What does a binder meet on this face of the CBS domain-containing protein from Gammaproteobacteria? Most distinctively a tyrosine, set among leucines on the target's helices, with an arginine further along the same surface. The binder is a small helical protein of 65 residues.

The target's sequence: MKQFSLYDADRVDQLVRPAYFEQLSGDSSAMVVFTDFRVYEPLVIDGTTTAIETENMMKRSHVRLKLVIDSQGSFQGVIALDDLSNSEVIKKVAEGYNREELQVADMMRKRQDLKVFDFHELETMTVSDVLEVLRQYGHQHCLVVEREHHQIRGVISASDIARKLKMDISIQRPPKFAELYLSSLHR

The starting binder's sequence: SIEEQLDKFTKEELQEFQFIFIEKIFEGQREGEVDEDDYDELIEKAAKKALAELKELIKKRRAAQ

Backbone model:
């Protein structure tokens, strides 16, 4: 017969936190800033959701990117908060769309138009390498795939790199000026 | 202030600022411009350098039109 016990918490006063061994730098491995979908659930949305509803949801939840799926769960593209801006909506209305009927599928960056990192190449890259590629690509976010398995493994972004830098500041001392600058970029 | 100047940029320009700003942070780290106690100074210097570079890029783009 197996018995399990609880113990008094008296004298148990140390809280364990994640280990932070090094400050983030341009020479850091890109894997430090990679959001791995094996660890973190990808944020998804159905392509038939209206653009207006989607923008409202993303703003309220502070989400800047969602992966677009169809009714069968198949990946169709990505939608960033910037894709839903008034200027992008105006372009669609000028093409003849009804503003209130625009859907995520109308506004999204389609799978066929995306460029992606290869997961195995990403394992060999630095944060500076990623930043250079993202700047040349012209988007904040880029998916990471295992091409041999046709699998989306995760996402990497300039915003996540900035957030990691803010986290490093908070650990060393309370965030002040740096947090203000980085936060203003997300508004 | 830097914040007031940032409010005048388009969304696309603010995204470009973010890339440049992060690059200037890493550049300052490599050059040893600050120690642990001066990280706020590194960030402020990087922001000022990034702002200056972005303004030059915008000026060049307008001149090329």

How does the starting design use the site? The tyrosine is the target's Tyr181, and the binder's Ile2, Phe21 and Ala47 all pack on it. The binder's helix 2 lies at the center of the interface: Phe26 and Ile22 reach nonpolar side chains, while Glu16 and Glu23 form salt bridges with the target's Arg135. Helix 3 adds Tyr39, Ile43 and Glu44.

Each variant is built on the reference, the best design so far, and replaces it only if predicted to bind better. Structures and binding effects alike are computed by a model, not measured.

## Phe26 to leucine

Does F26L, in the binder's helix 2, bring about stronger binding than that of the reference? No, predicted binding weakens. Phe26 packs on the target's Leu24, Ser25, Gly26, Val127, Leu131 and Leu165. The model does not settle on a reliable placement for the variant, so its new contacts can't be read. Leucine is smaller and lacks the aromatic ring, so it probably fills this pocket less well.

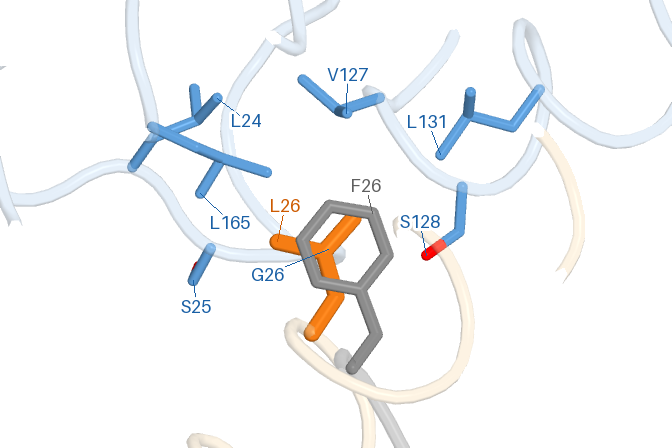
The close-up shows F26L, with the old side chain in gray, the new one in orange and the target's Leu24, Ser25, Gly26, Val127, Ser128, Leu131 and Leu165 in blue. The close-ups each come from a single predicted structure, whose polar contacts are dashed; the text counts only contacts that most of the models share.

## Phe21 to leucine

Is F21L, also in helix 2, a gain-of-affinity substitution? No, predicted affinity is about unchanged. Phe21 packs on the target's Tyr181; Leu21 only grazes Tyr181, Leu182 and Leu185. Both side chains are nonpolar, which may be why the lighter contact costs so little here.

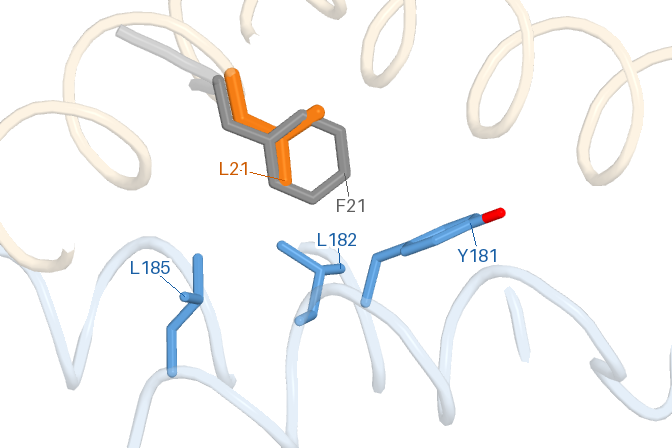
The close-up shows F21L beside the target's Tyr181, Leu182 and Leu185.

## Phe26 and Tyr39 to valine

Is binding better after F26V and Y39V together, or not? Not; it's predicted to be worse. Phe26 sits in its pocket on helix 2, and Tyr39, on helix 3, packs on the target's Gln23 and Ile169. Neither valine has a dependable modelled position. Both mutations trade an aromatic ring for a much smaller side chain, a likely loss of packing, but the pair cannot show how much each contributes.

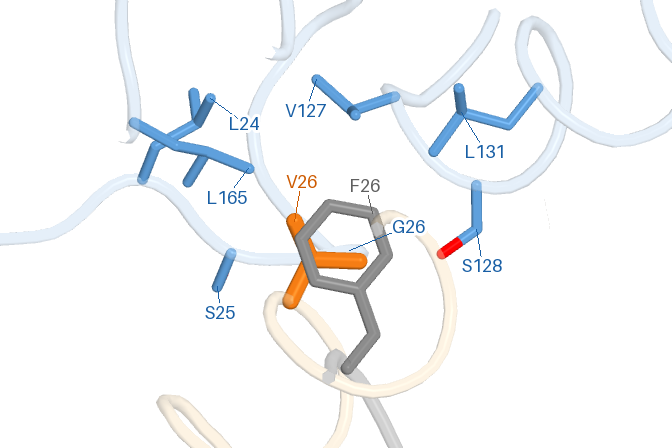
The close-up shows F26V, with the target's Leu24, Ser25, Gly26, Val127, Ser128, Leu131 and Leu165 drawn.

## Tyr39 to histidine

Does Y39H, on helix 3, hurt the binder's binding? No, predicted binding is essentially unchanged. Tyr39 packs on the target's Gln23 and Ile169, whereas His39 has only a faint touch on Gln23. Elsewhere, the binder's Ile2 gains packing on Phe177 and Ala47 loses its packing on Tyr181. Histidine keeps an aromatic ring but is smaller and more polar; this position seems to tolerate that.

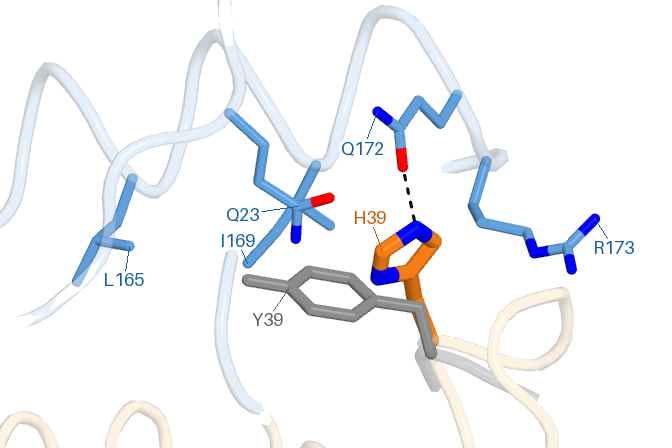
The close-up shows Y39H, with the target's Gln23, Leu165, Ile169, Gln172 and Arg173 drawn.

## Phe17 to tyrosine and Glu23 to leucine

Do F17Y and E23L, both in helix 2, cost us anything in binding to the target? No, the pair is predicted to gain binding, and both mutations carry forward into the new reference. Glu23 gives up its salt bridge with the target's Arg135, and Leu23 packs on Ser128 and Leu131 instead. Phe17 packs on Leu185, while Tyr17 makes no lasting contact. The binder's Arg30 gains a salt bridge with Asp27, and Ile22 loses its packing on Ile161 and Leu165. A nonpolar side chain plausibly suits the ground beside Leu131, but the two mutations are not separated.

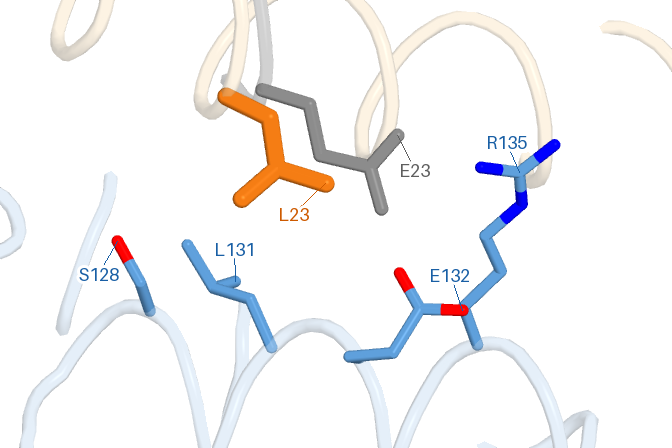
The close-up shows E23L, with the target's Ser128, Leu131, Glu132 and Arg135 drawn.

## Phe19 to isoleucine

Would the F19I variant, changed in helix 2, bind the target less well than the reference? No, it is predicted to bind better, and F19I joins the reference. Phe19 packs on the target's Leu134, Arg135, Gln140 and Ala158. Ile19 keeps three of these, leaving Gln140 and adding Leu131. The binder's Gln15 gains a backbone hydrogen bond to Gln140, while Glu53 loses a salt bridge with Arg135. The smaller, still nonpolar side chain may simply fit better among these residues.

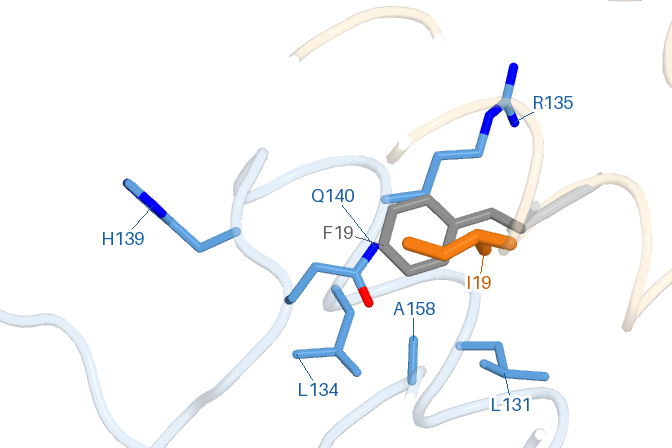
The close-up shows F19I, with the target's Leu131, Leu134, Arg135, His139, Gln140 and Ala158 drawn.

## Glu36 to aspartate

Does E36D, in the loop before helix 3, bring about stronger binding than that of the reference? No; predicted binding about matches it. Residue 36 loses its backbone hydrogen bond to the target's Arg173 and makes no lasting contact, while the binder's Glu53 gains a salt bridge with Arg135. The mutation keeps the negative charge and only shortens the side chain, so a small effect is unsurprising.

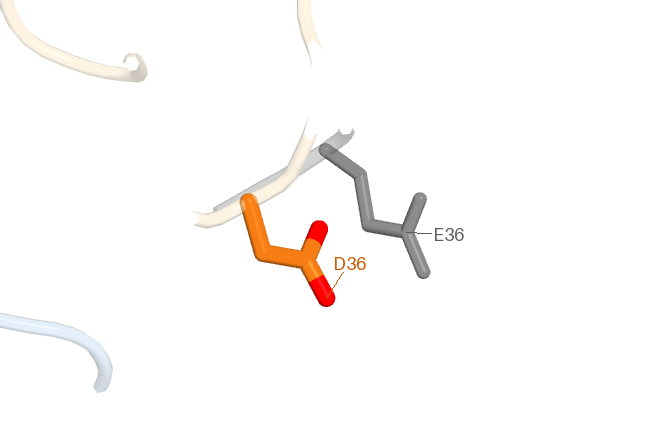
The close-up shows E36D, where no target residue is close enough to be drawn.

## Leu23 to asparagine

Is L23N, in helix 2, a gain-of-affinity substitution? No, it sharply reduces predicted affinity. Leu23 packs on the target's Ser128 and Leu131; Asn23 keeps only Leu131. A new salt bridge between the binder's Asp7 and Arg187 does not make up for the change. Asparagine is polar, and probably a poor partner for Leu131.

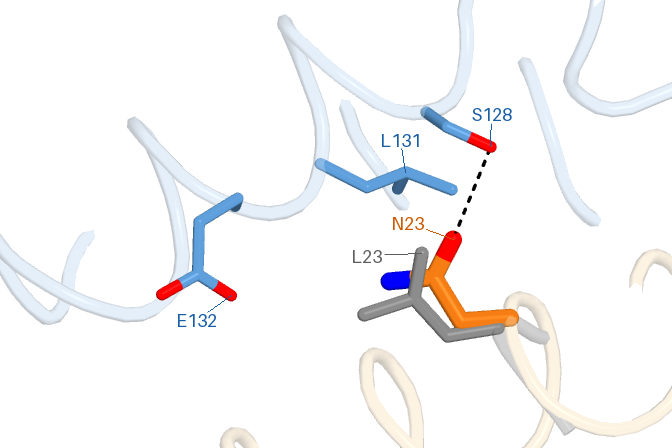
The close-up shows L23N, with the target's Ser128, Leu131 and Glu132 drawn.

## Phe21 to leucine and Ile22 to aspartate

Is binding better after F21L and I22D together, or not? Not; it's predicted to be far worse. In the reference, helix 2 sets Phe21 on the target's Tyr181, Leu182 and Leu185, and Ile22 on Leu131 and Ala162. For the variant, the model gives no trustworthy arrangement. Aspartate puts a negative charge where a nonpolar side chain had packed, a likely source of trouble, though the pair leaves each share unknown.

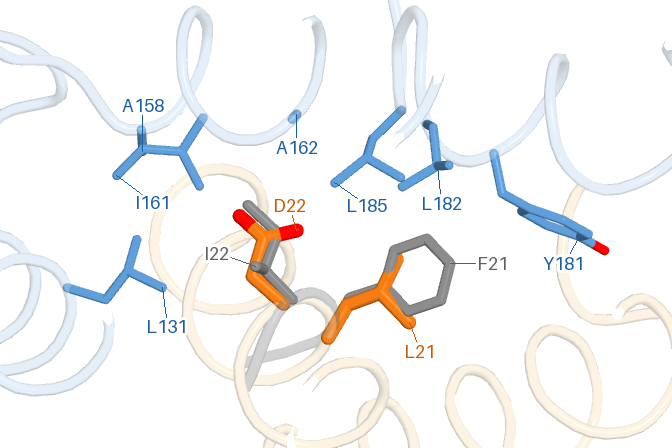
The close-up shows I22D and F21L, the variant laid onto the earlier design's pose, with the target's Leu131, Ala158, Ile161, Ala162, Tyr181, Leu182 and Leu185 drawn.

## Tyr17 to glutamate

Does Y17E, in helix 2, hurt the binder's binding? Yes, it's predicted to hurt binding badly. In the reference, Tyr17 packs on the target's Leu185. The variant's placement is too uncertain to say what Glu17 touches. Exchanging an aromatic ring for a charged side chain beside a leucine probably costs favorable packing.

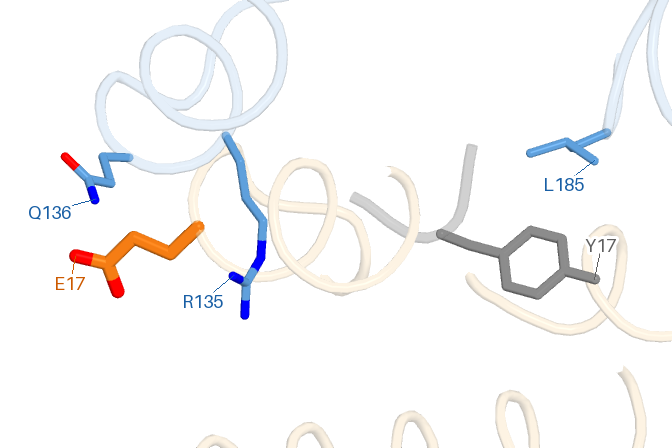
The close-up shows Y17E, the variant laid onto the earlier design's pose, with the target's Arg135, Gln136 and Leu185 drawn.

## Leu14 to glutamate

Does L14E, in helix 2, cost us anything in binding to the target? No real cost; predicted binding holds. Neither Leu14 nor Glu14 makes a lasting contact with the target, which may be why even a new charge matters little. The one recorded loss is elsewhere, the hydrogen bond from the binder's Gln18 to Gln140.

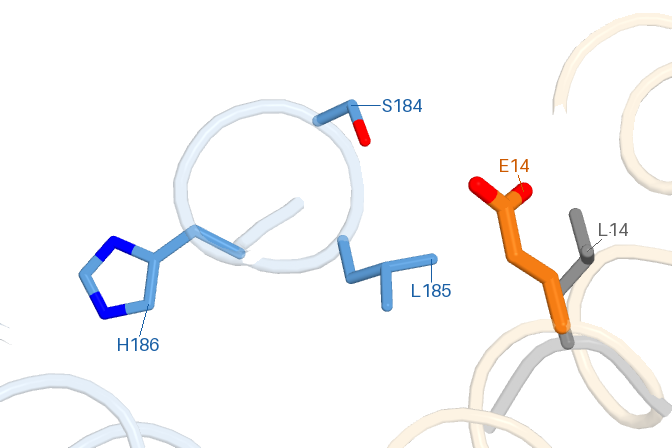
The close-up shows L14E, with the target's Ser184, Leu185 and His186 drawn.

## Glu16 to alanine

Would the E16A variant, changed in helix 2, bind the target less well than the reference? Yes, it is predicted to bind less well. Glu16 packs on the target's Arg135 and forms a salt bridge with it; Ala16 makes no lasting contact. The binder's Asp7 gains a salt bridge with Arg187, but that does not rescue the variant. Losing the negative charge opposite Arg135 is the likely reason.

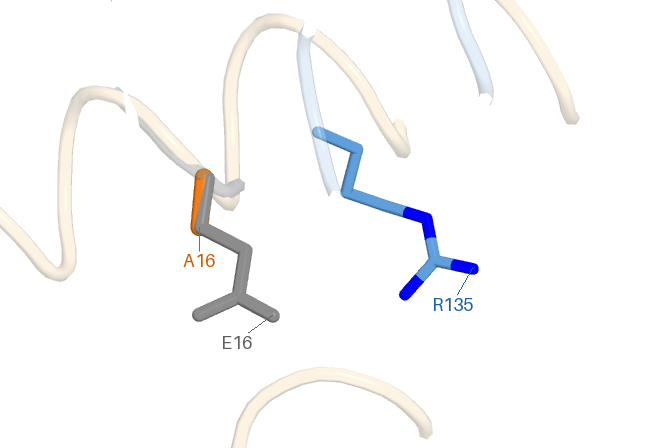
The close-up shows E16A beside the target's Arg135.

## Phe21 to leucine and Leu23 to glutamate

Do F21L and L23E, both in helix 2, bring about stronger binding than that of the reference? No, predicted binding weakens greatly. Leu21 loses Phe21's packing on the target's Tyr181, Leu182 and Leu185. Glu23 gives up packing on Ser128 and Leu131 for a salt bridge with Arg135, and the binder's Glu53 gains one too. Tyr17 and Tyr39 lose packing on Leu185 and Arg173. The added charge pairing apparently can't repay the lost nonpolar packing, but the pair does not say which mutation costs more.

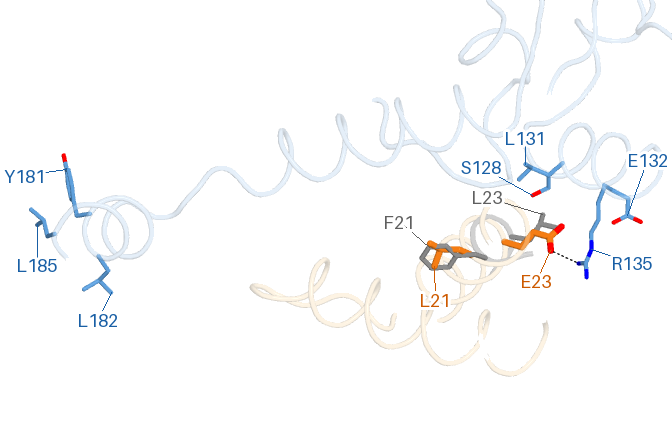
The close-up shows L23E and F21L, with the target's Ser128, Leu131, Glu132, Arg135, Tyr181, Leu182 and Leu185 drawn.

## Gln29 to valine

Is Q29V, in helix 2, a gain-of-affinity substitution? Yes, predicted affinity improves, and Q29V joins the reference. Gln29 only brushes the target's Gln23, Leu24, Ser25 and Leu165, and Val29 has no lasting contact. Elsewhere, the binder's Glu3 packs on Leu180, Leu6 packs on Arg187, and Asp7 forms a salt bridge with Arg187. Against that, Gln15 and Gln18 lose hydrogen bonds to Gln140, and Tyr17 loses its packing on Leu185. These mixed changes don't clearly explain the gain.

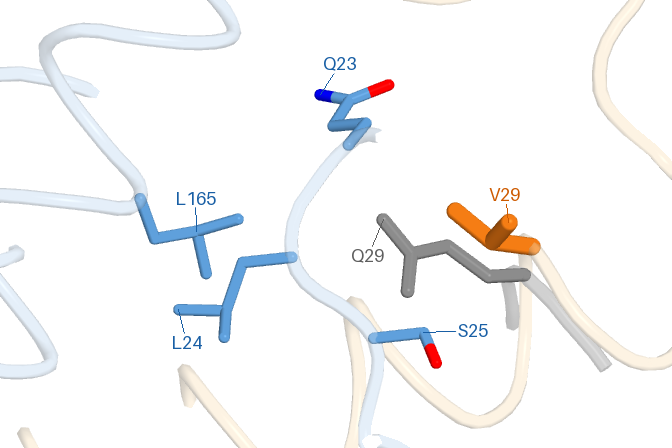
The close-up shows Q29V, with the target's Gln23, Leu24, Ser25 and Leu165 drawn.

## Phe26 to leucine and Ile58 to valine

Is binding better after F26L in helix 2 and I58V in helix 3, or not? Not; it's predicted to be far worse. Leu26 keeps the target's Ser25, Gly26 and Leu165 but loses Leu24, Val127 and Leu131. Residue 58 makes no lasting contact before or after. The whole binder shifts on the target, and Ile2, Glu3 and Leu6 lose their packing on Tyr181, Leu180 and Arg187. The smaller side chain at 26 may contribute, but the contacts don't reveal what I58V does.

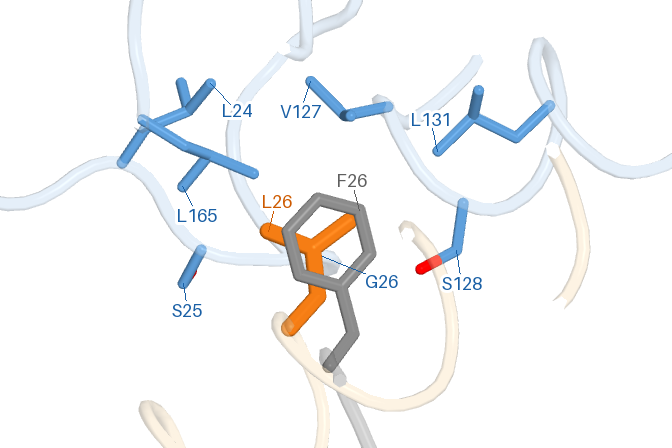
The close-up shows F26L, with the target's Leu24, Ser25, Gly26, Val127, Ser128, Leu131 and Leu165 drawn.

## Phe26 to leucine alone

Does F26L, without a partner, hurt the binder's binding? Yes, it's predicted to hurt binding. Leu26 packs only on the target's Ser25 and Gly26, losing Leu24, Val127, Leu131 and Leu165. The binder's Ile2, Glu3 and Leu6 again lose their packing on Tyr181, Leu180 and Arg187. The reduced nonpolar contact fits leucine's smaller size.

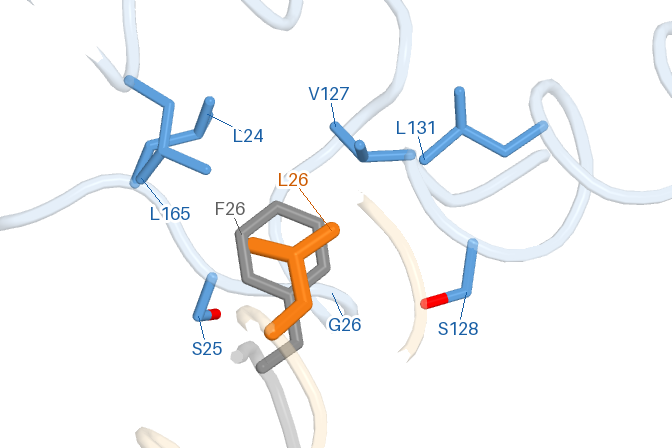
The close-up shows F26L as a single mutation, with the target's Leu24, Ser25, Gly26, Val127, Ser128, Leu131 and Leu165 drawn.

## Phe21 to leucine in the current reference

Does F21L, in helix 2, cost us anything in binding to the target here? Yes, some predicted binding is lost. Phe21 packs on the target's Tyr181 and Leu185; Leu21 keeps Tyr181 only. The binder's Tyr17 and Gln18 also lose hydrogen bonds to Ser184, and Leu6 its packing on Arg187. A smaller side chain plausibly covers less of the nonpolar surface.

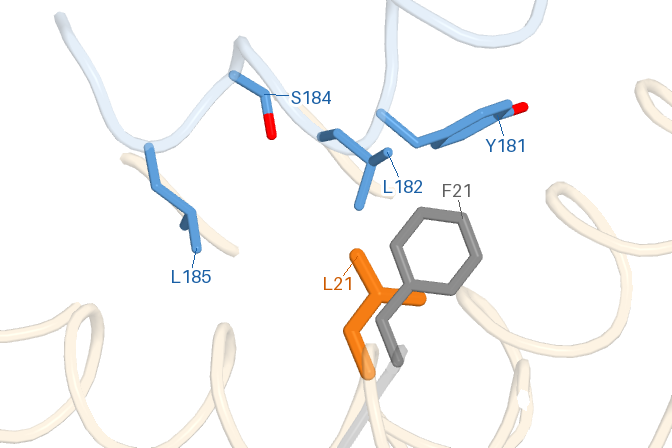
The close-up shows F21L, with the target's Tyr181, Leu182, Ser184 and Leu185 drawn.

## The design that remains

Which design is best overall? It is the reference set by Q29V, carrying F17Y, E23L, F19I and Q29V, and it is predicted to bind far better than the start.

The final binder's sequence: SIEEQLDKFTKEELQEYQIIFILKIFEGVREGEVDEDDYDELIEKAAKKALAELKELIKKRRAAQ

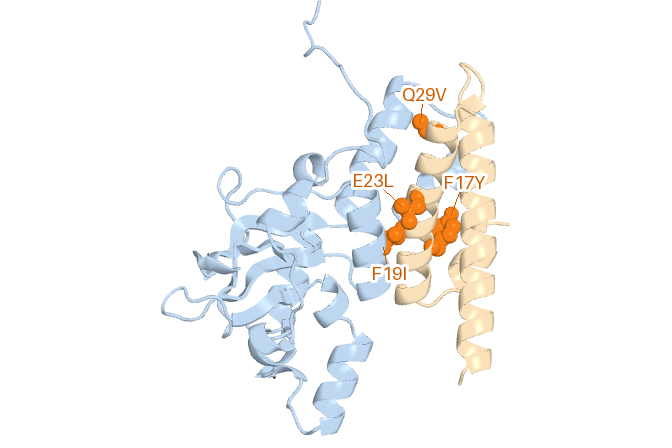
The whole final complex shows the target in pale blue and the binder in pale orange, with the side chains that differ from the start as orange spheres.

## What this target wants

Which positions carry the interface? The predictions favor a mostly nonpolar helix 2 with a well-placed negative charge. Position 26 wants phenylalanine's large ring in the pocket around Leu24, Val127, Leu131 and Leu165; leucine is predicted to be worse each time. Position 23 favors leucine against Ser128 and Leu131, with asparagine a large predicted loss. Position 19 favors isoleucine over phenylalanine, and position 16 favors glutamate facing Arg135.

What about the less certain positions? Phenylalanine at 21 looks the safer choice beside Tyr181, although leucine costs little in the starting design. Tyrosine at 17 is far better than glutamate, but its advantage over phenylalanine is untested alone. Valine at 29 is favored without a clear contact reason. Positions 14, 36 and 39 tolerate the single mutations tried.

What should a binder avoid? Chiefly, polar or charged side chains where helix 2 meets the target's leucines. The predicted losses with Asn23 and Glu17 support this directly; those with Asp22 and Glu23 agree, but each came alongside F21L.